The target is a PPOX class F420-dependent oxidoreductase from a Chloroflexota bacterium, possibly a single domain of it.

Target sequence: MATNGTLSAAEREFISAVRFGVLATIGHDGTPQQTVMWYDVRGDQIMMNTTADRIKRGNIQRDPRVSICIEEGYKYVTLRGVVAEIIDEPEAALNDILSLAVRYNPGTTPADHTQFLGQARQTLLIRIDRVLSNGLGG

Starting antibody Fv, with heavy (HC) and light (LC) chains each numbered sequentially: VH: EVQLVESGGGLVQPGGSLRLSCAASGFTFEYYPMSWVRQAPGKGLEWVSVINPNGNTNYADSVKGRFTISRHNSKNTLYLQMNSLRAEDTAVYYCARSAISLSVWGQGTTVTVSS VL: DIVMTQSPSFLSASVGDRVTITCRASQGSGGLVAWYQQKPGKAPKLLIYAASSLRSGVPSRFSGSGSGTEFTLTISSLQPEDFATYYCQQYDYSNKLTFGQGTKLEIK

This is the structural model for those sequences.
């Protein structure tokens, strides 16, 4: 049960559309590092998927605090939270990246995205602790 | 422990209806597609239907229009409503956690369609 | 619709043998093929997914290979507990799953 970071209806609608998220992680020296990511909304959490050897993965292991910015020009939603779970099971992580690939390429199926087979993928489940939005009319 | 338990099988006359249930535990049910797979006595496996987390469904041609898959995410339960049952629907019905493959299976529930 | 054809339908082999079961798809799907083992009275178990990826906990004597329309399950040194029926399955471009007809493996 989330007691913080509750999405309004307008905020949930905005981030549920197929948009890119800018994921910010905390680097070794405290410097923020940002990467454009696919994401999906899974209940009250944000799902992302990455490879095990990405520098953002090392940052998250060291410090799980993250921020995600999702925008359409002057409209935006910023999510502050933590990576609450990392799913390492290879089959589950593969299926998650395939589901993201289909989400971001409408009209395709997992069979269209077999470039991910054989990669060491990990799924990130991000708990939302705070929400800031602008320009959503609410 | 990840577990799937089917129930609701039994003897039914041709043209009748049954509703199967599958109780899931040990994983976050709402994140996964779920499938039904059946196996007629002495025969091979036949995929029946899938339901995705967002509610989208797909069916084998042999059951389309007669069977309806559904899920109740807060109850961790998958359903299969079977209508207009035929003798060829006689099988063990398995519930499975689905995606491009079927990673977790229940032990099955038996449906017998006979006069 | 996709048809998955396994060969052989029946195979008899000795403990220690190398065993190969093949599966041919009428139309390929980029390697989204899985292999299952089923023992009498039991639910199937997933062995191999994505053509060649071994599921965690499955003995390393099992391996999968293939691409396009032809796929192979190999057991490198047959053990007594490998007596079972084996199924291939493809996930196709229409989001449907299709199983092969099965291969019964008998020891001895």
């Amino acid at each position: 049960m989330a007691t913080n970071g509750t999405l309004s209806a307008a905020e949930r609608e905005f981030i549920s559309a197929v948009r890119f998220g800018v994921l910010a992680t905390i680097g070794h020296d405290g410097t923020p590092q940002q990467t454009v990511m696919w994401y999906d909304v899974r209940g009250d959490q944000i799902m992302m998927n990455t490879t095990a050897d990405r520098i953002k993965r090392g940052n998250i292991q060291r410090d799980p605090r993250v921020s995600i910015c999702i925008e359409e020009g002057y409209k935006y939603v910023t999510l502050r939270g933590v990576v609450a779970e990392i799913i390492d099971e290879p089959e589950a992580a593969l299926n998650d990246i395939l589901s993201l690939a289909v989400r971001y390429n409408p009209g395709t199926t997992p069979a269209d995205h077999t470039q991910f087979l054989g990669q060491a993928r990990q799924t990130l489940l991000i708990r939302i602790d705070r929400v800031l939005s602008n320009g959503l009319g609410g | 422990e990840v577990q799937l338990v089917e129930s609701g099988g039994g003897l039914v006359q041709p043209g009748g209806s049954l509703r199967l249930s599958c109780a899931a535990s040990g994983f976050t049910f709402e994140y996964y597609p779920m499938s039904w797979v059946r196996q007629a006595p002495g025969k091979g496996l036949e995929w029946v239907s899938v339901i995705n987390p967002n509610g989208n469904t797909n069916y084998a041609d042999s059951v389309k229009g007669r069977f309806t898959i559904s899920r109740h995410n807060s109850k961790n339960t998958l359903y299969l409503q079977m209508n207009s049952l035929r003798a060829e629907d006689t099988a063990v019905y398995y519930c499975a956690r689905s995606a491009i493959s079927l990673s977790v299976w229940g032990q099955g529930t038996t449906v017998t369609v006979s006069s | 619709d996709i048809v998955m054809t396994q060969s052989p339908s029946f195979l008899s082999a000795s403990v220690g043998d190398r065993v190969t079961i093949t599966c041919r798809a009428s139309q390929g799907s980029g390697g989204l093929v899985a292999w299952y083992q089923q023992k009498p009275g039991k639910a199937p178990k997933l062995l191999i997914y994505a053509a060649s990826s071994l599921r965690s906990g499955v003995p390393s004597r099992f391996s999968g290979s293939g691409s396009g329309t032809e796929f192979t399950l190999t057991i490198s040194s047959l053990q007594p507990e490998d007596f079972a029926t084996y199924y291939c399955q493809q996930y196709d471009y229409s989001n449907k799953l299709t199983f092969g007809q099965g291969t019964k493996l008998e020891i001895k």

Every structure and outcome here is a computer prediction, with no laboratory measurement behind it.

Q: Is HC Y31F/G55D/S98G predicted to strengthen binding over the starting design?

A: Yes, it strengthens predicted binding, and the mutant becomes the reference. In CDR-H1, HC Y31 packs against target R42 and L125 and hydrogen-bonds to Q45. Phenylalanine gives up that bond, keeps the packing and adds a backbone hydrogen bond to target R42, suggesting that the hydroxyl is dispensable. HC positions 55 and 98 make no lasting contact before or after, but HC P53 now meets target R42 and HC S103 meets target E91. No single mutation can take the credit.

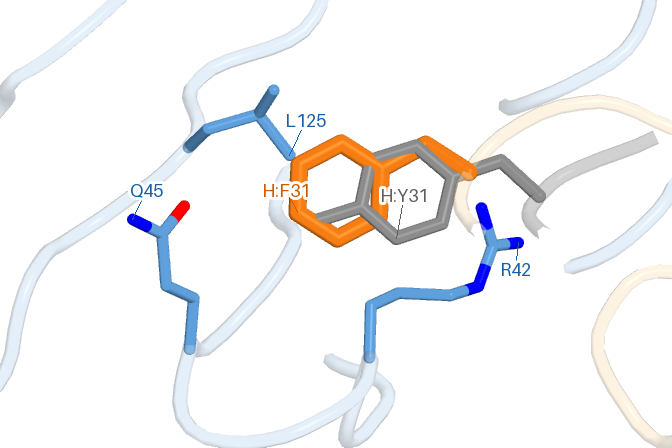
HC Y31F beside target R42, Q45 and L125, with the old side chain gray, the new one orange and target residues blue. Dashes in these pictures mark polar contacts in a single prediction; the description keeps to bonds found in a majority of the models.

Q: How does HC Y32N/HC R97N/LC G30P change predicted binding?

A: It erodes it severely, leaving no reliable pose, so the reference stays. HC Y32 rests on target A92, HC R97 in CDR-H3 forms a salt bridge with target E89, and LC G30 grazes target A111, T114 and L117. Asparagine has neither the ring nor the charge, and proline restricts the backbone, so any of these could be responsible.

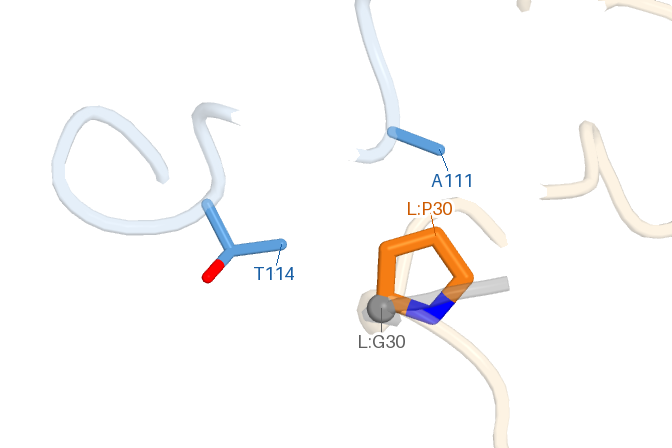
LC G30P near target A111 and T114.

Q: Does HC E30L/LC V33L represent a predicted improvement?

A: Yes, an improvement, and this is the new reference. HC E30 has no stable contact, whereas leucine packs against target R42, plausibly using the hydrocarbon stretch of the arginine side chain. LC position 33 stays off the target, though an indirect contribution remains possible.

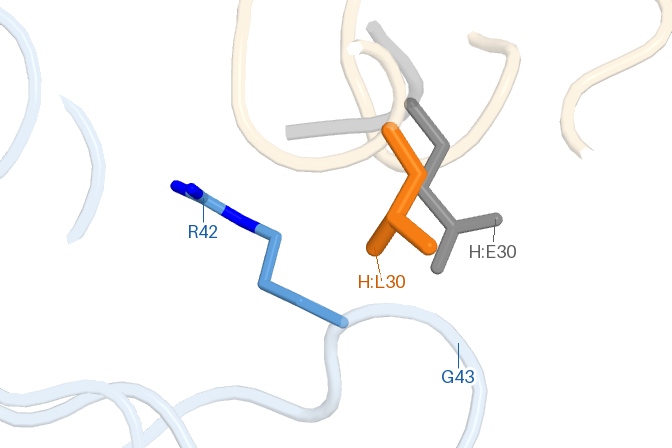
HC E30L near target R42 and G43.

Q: Should HC L30F/HC Y32F/LC Y93I strengthen binding?

A: No, predicted binding gets much weaker, and the model cannot place the antibody with confidence. In the reference, HC Y32 lies against target I87 and hydrogen-bonds to E89, a bond the phenylalanine side chain cannot make. The mutant also enlarges HC L30 at target R42 and removes the LC Y93 ring from target A111 and D112. Which change matters most is unresolved.

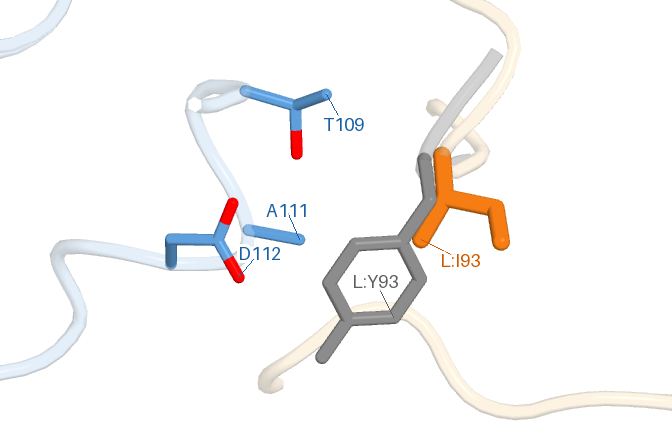
LC Y93I near target T109, A111 and D112.

Q: What is HC Y32N/P53E/S101Y expected to do to binding?

A: It erodes predicted binding sharply, with no dependable pose. HC Y32 again loses its ring, HC P53 in CDR-H2 trades a rigid contact with target R42 for a flexible acid, and HC S101, hydrogen-bonded to target E91, becomes much bulkier. Crowding or altered loop shape may outweigh any attraction between the new glutamate and target R42.

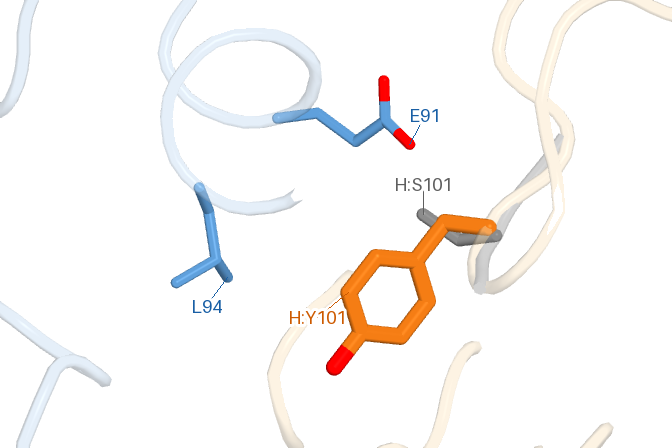
HC S101Y near target E91 and L94, with the mutant overlaid on the reference pose.

Q: Is HC S103G/LC S29M an improvement in the model?

A: No, a predicted regression. HC position 103 only brushes target E91 as either serine or glycine, and methionine loses the faint contact of LC S29 with target A111 and T114. Meanwhile HC Y32 gains target A92 and LC L32 gains target L98. These contacts do not readily explain the decline.

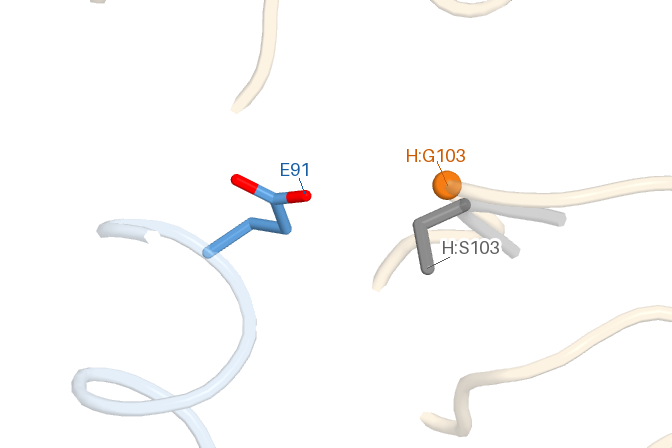
HC S103G beside target E91.

Q: Does HC F31L/HC S101R/LC Y93N strengthen predicted binding?

A: No, it gets far weaker, and no convincing pose emerges. HC F31 spreads across target R42, Q45, E85 and L125, a strand surface that leucine may cover less well. Arginine at HC 101 could in principle pair with target E91, but is much longer than the serine it replaces. LC Y93N also withdraws a ring from target A111 and D112.

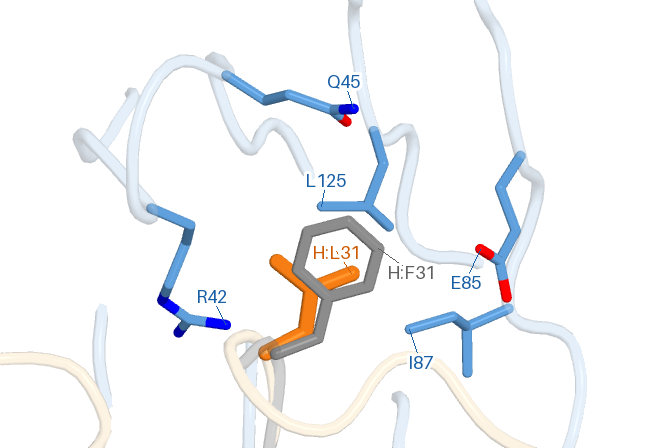
HC F31L near target R42, Q45, E85, I87 and L125, with the mutant overlaid on the reference pose.

Q: How is HC P53Y/LC S29I predicted to affect binding?

A: It erodes it greatly. HC Y53 keeps the contact with target R42 and adds a hydrogen bond to target S99, while LC I29 only skims target A111. Some packing appears elsewhere, but HC L30 loses target R42, HC I100 loses target P110, and LC Y49 loses target L94. The new contacts seem a poor trade for the old.

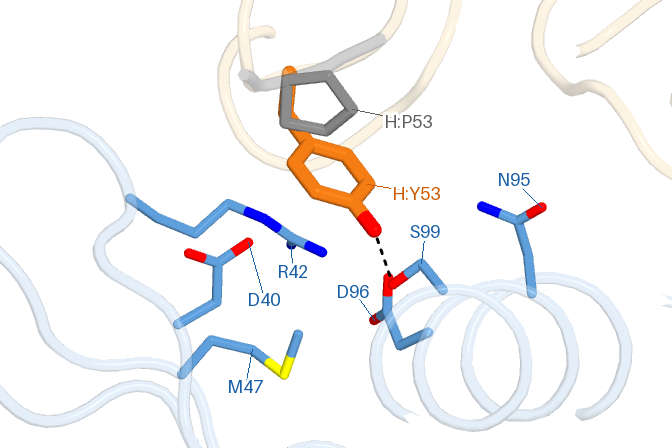
HC P53Y among target D40, R42, M47, N95, D96 and S99.

Q: Does HC L30T/HC R97T/LC Y49N improve on the reference?

A: No, it is a large predicted regression, without a trustworthy pose. Threonine offers less nonpolar surface than HC L30 at target R42, and cannot replace the salt bridge from HC R97 to target E89. The framework residue LC Y49 lies along target helix residues P90, E91 and L94, which a small asparagine probably cannot span.

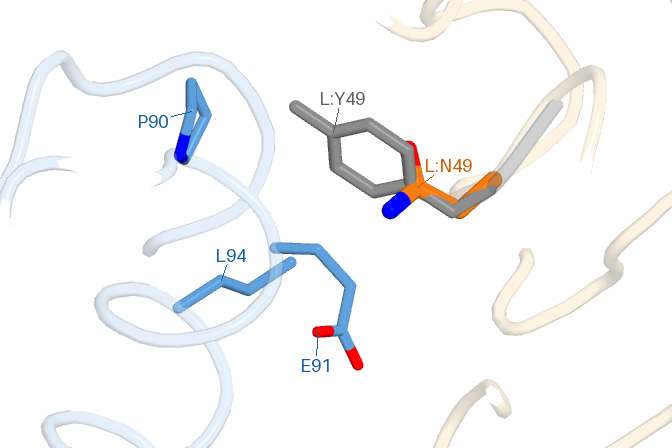
LC Y49N near target P90, E91 and L94, with the mutant overlaid on the reference pose.

Q: Is HC L30R/HC I100V/LC Y91F expected to strengthen binding?

A: No, predicted binding falls steeply and the pose becomes uncertain. Arginine at HC 30 would put a like charge beside target R42. Valine shortens HC I100, which nestles against target N95, L98 and P110. LC Y91, also on target P110, loses only its hydroxyl. Repulsion and reduced packing are plausible causes, though neither is tested alone.

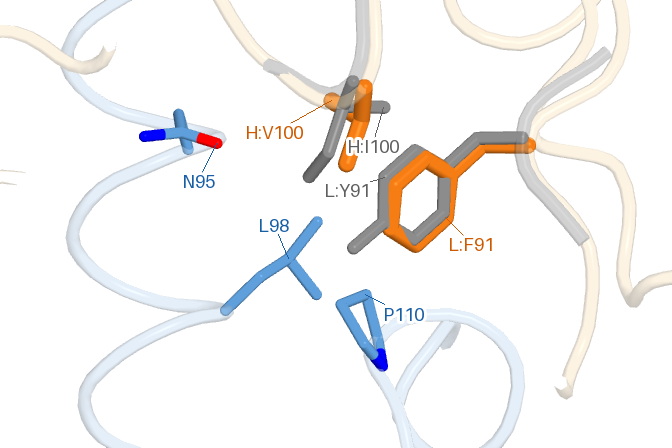
HC I100V and LC Y91F near target N95, L98 and P110.

Q: What does HC Y32W/S101V/S103T do to computed binding?

A: It erodes it heavily. HC W32 sits on target A92 in place of tyrosine's packing on I87 and hydrogen bond to E89. HC V101 cannot keep serine's bond to target E91 and only grazes E91 and N95. HC T103 does pack on target E91, but HC L30 leaves target R42. The lost hydrogen bonds to the target's glutamates may well contribute.

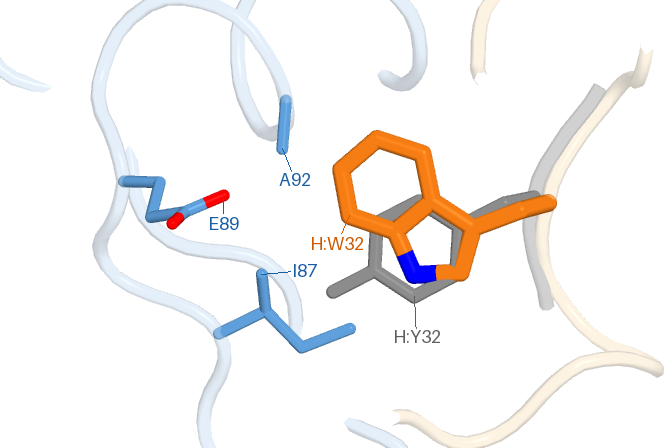
HC Y32W near target I87, E89 and A92.

Q: Is HC F31I/LC Y49E a predicted improvement?

A: No, a large regression, and the antibody shifts on the target. HC I31 leaves the patch around target R42 for I87, E89 and A92. LC E49 has no stable contact, perhaps because target E91 repels it. Other CDR-H1 contacts form, but the hydrogen bonds from HC T28 to target E85 and from HC Y32 to target E89 disappear. One or both of the replaced rings may help fix the orientation.

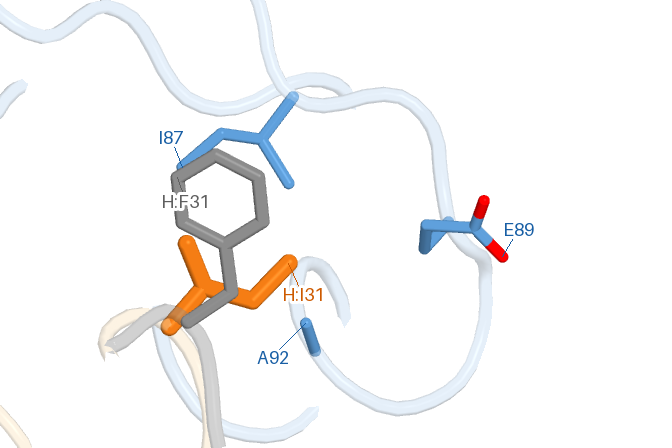
HC F31I near target I87, E89 and A92, with the reference binder overlaid on the new pose.

Q: Does HC S103A/LC Y91F/LC Y93R strengthen binding in the model?

A: Yes, predicted binding strengthens, and this mutant becomes the reference. In CDR-L3, LC R93 keeps tyrosine's contact with target A111 and replaces packing on D112 with a salt bridge. HC A103 packs against target E91, which serine only brushed. LC F91 stays on target P110, so this mutation alone is unlikely to explain the earlier decline that included it. The salt bridge is an attractive explanation, but all three mutations arrive together.

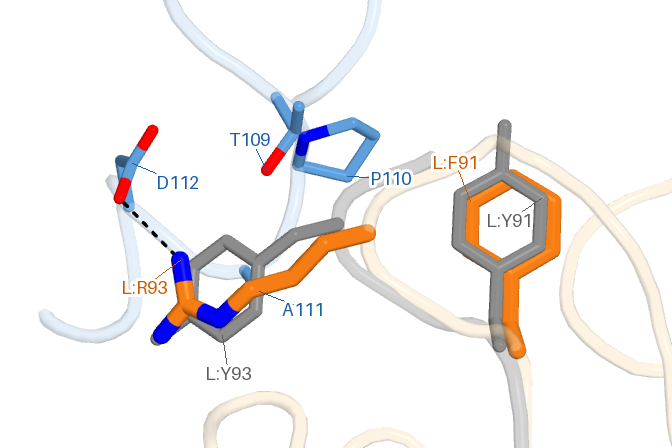
LC Y93R and LC Y91F near target T109, P110, A111 and D112.

Q: How does LC Y49R/R93S change predicted binding?

A: It erodes it substantially, so the reference stands. LC R49 still touches target P90 and E91 and gains a salt bridge to E91, but loses L94. LC S93 touches target T109, giving up A111 and the salt bridge to D112, and HC I100 comes off target P110. The new charge pair evidently fails to offset these losses.

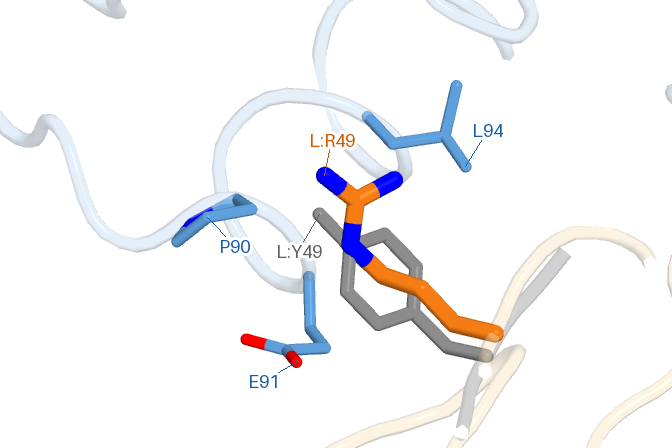
LC Y49R beside target P90, E91 and L94.

The best design carries HC E30L/Y31F/G55D/S98G/S103A and LC V33L/Y91F/Y93R. It is predicted to bind far better than the starting design, with a confidently modelled interface.

Final sequence: VH: EVQLVESGGGLVQPGGSLRLSCAASGFTFLFYPMSWVRQAPGKGLEWVSVINPNDNTNYADSVKGRFTISRHNSKNTLYLQMNSLRAEDTAVYYCARGAISLAVWGQGTTVTVSS VL: DIVMTQSPSFLSASVGDRVTITCRASQGSGGLLAWYQQKPGKAPKLLIYAASSLRSGVPSRFSGSGSGTEFTLTISSLQPEDFATYYCQQFDRSNKLTFGQGTKLEIK

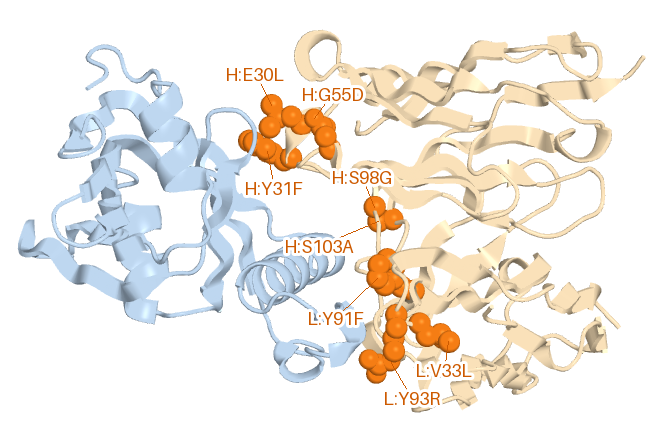
The final complex, with the target pale blue, the binder pale orange and side chains that differ from the start as orange spheres.

What does this target want from a binder? Around its R42, the predictions favor nonpolar packing: leucine at HC 30, proline at HC 53, and phenylalanine at HC 31 reaching across to target L125. Its acidic residues suit polar partners, with HC T28 bonding to E85, HC Y32 and R97 to E89, and LC R93 to D112. Its helices suit nonpolar and aromatic surfaces: HC I100 on N95, L98 and P110, LC L32 and F91 around P110, LC Y49 along P90, E91 and L94, and a small HC A103 against E91.

The predictions disfavor mutants that replace the rings at HC 31 and LC 49, alter HC Y32 or R97, enlarge HC S101, or put like charges beside target R42 or E91. They also warn against buying a new polar bond with established packing. Because every mutant combines mutations, these preferences remain inferences at each position.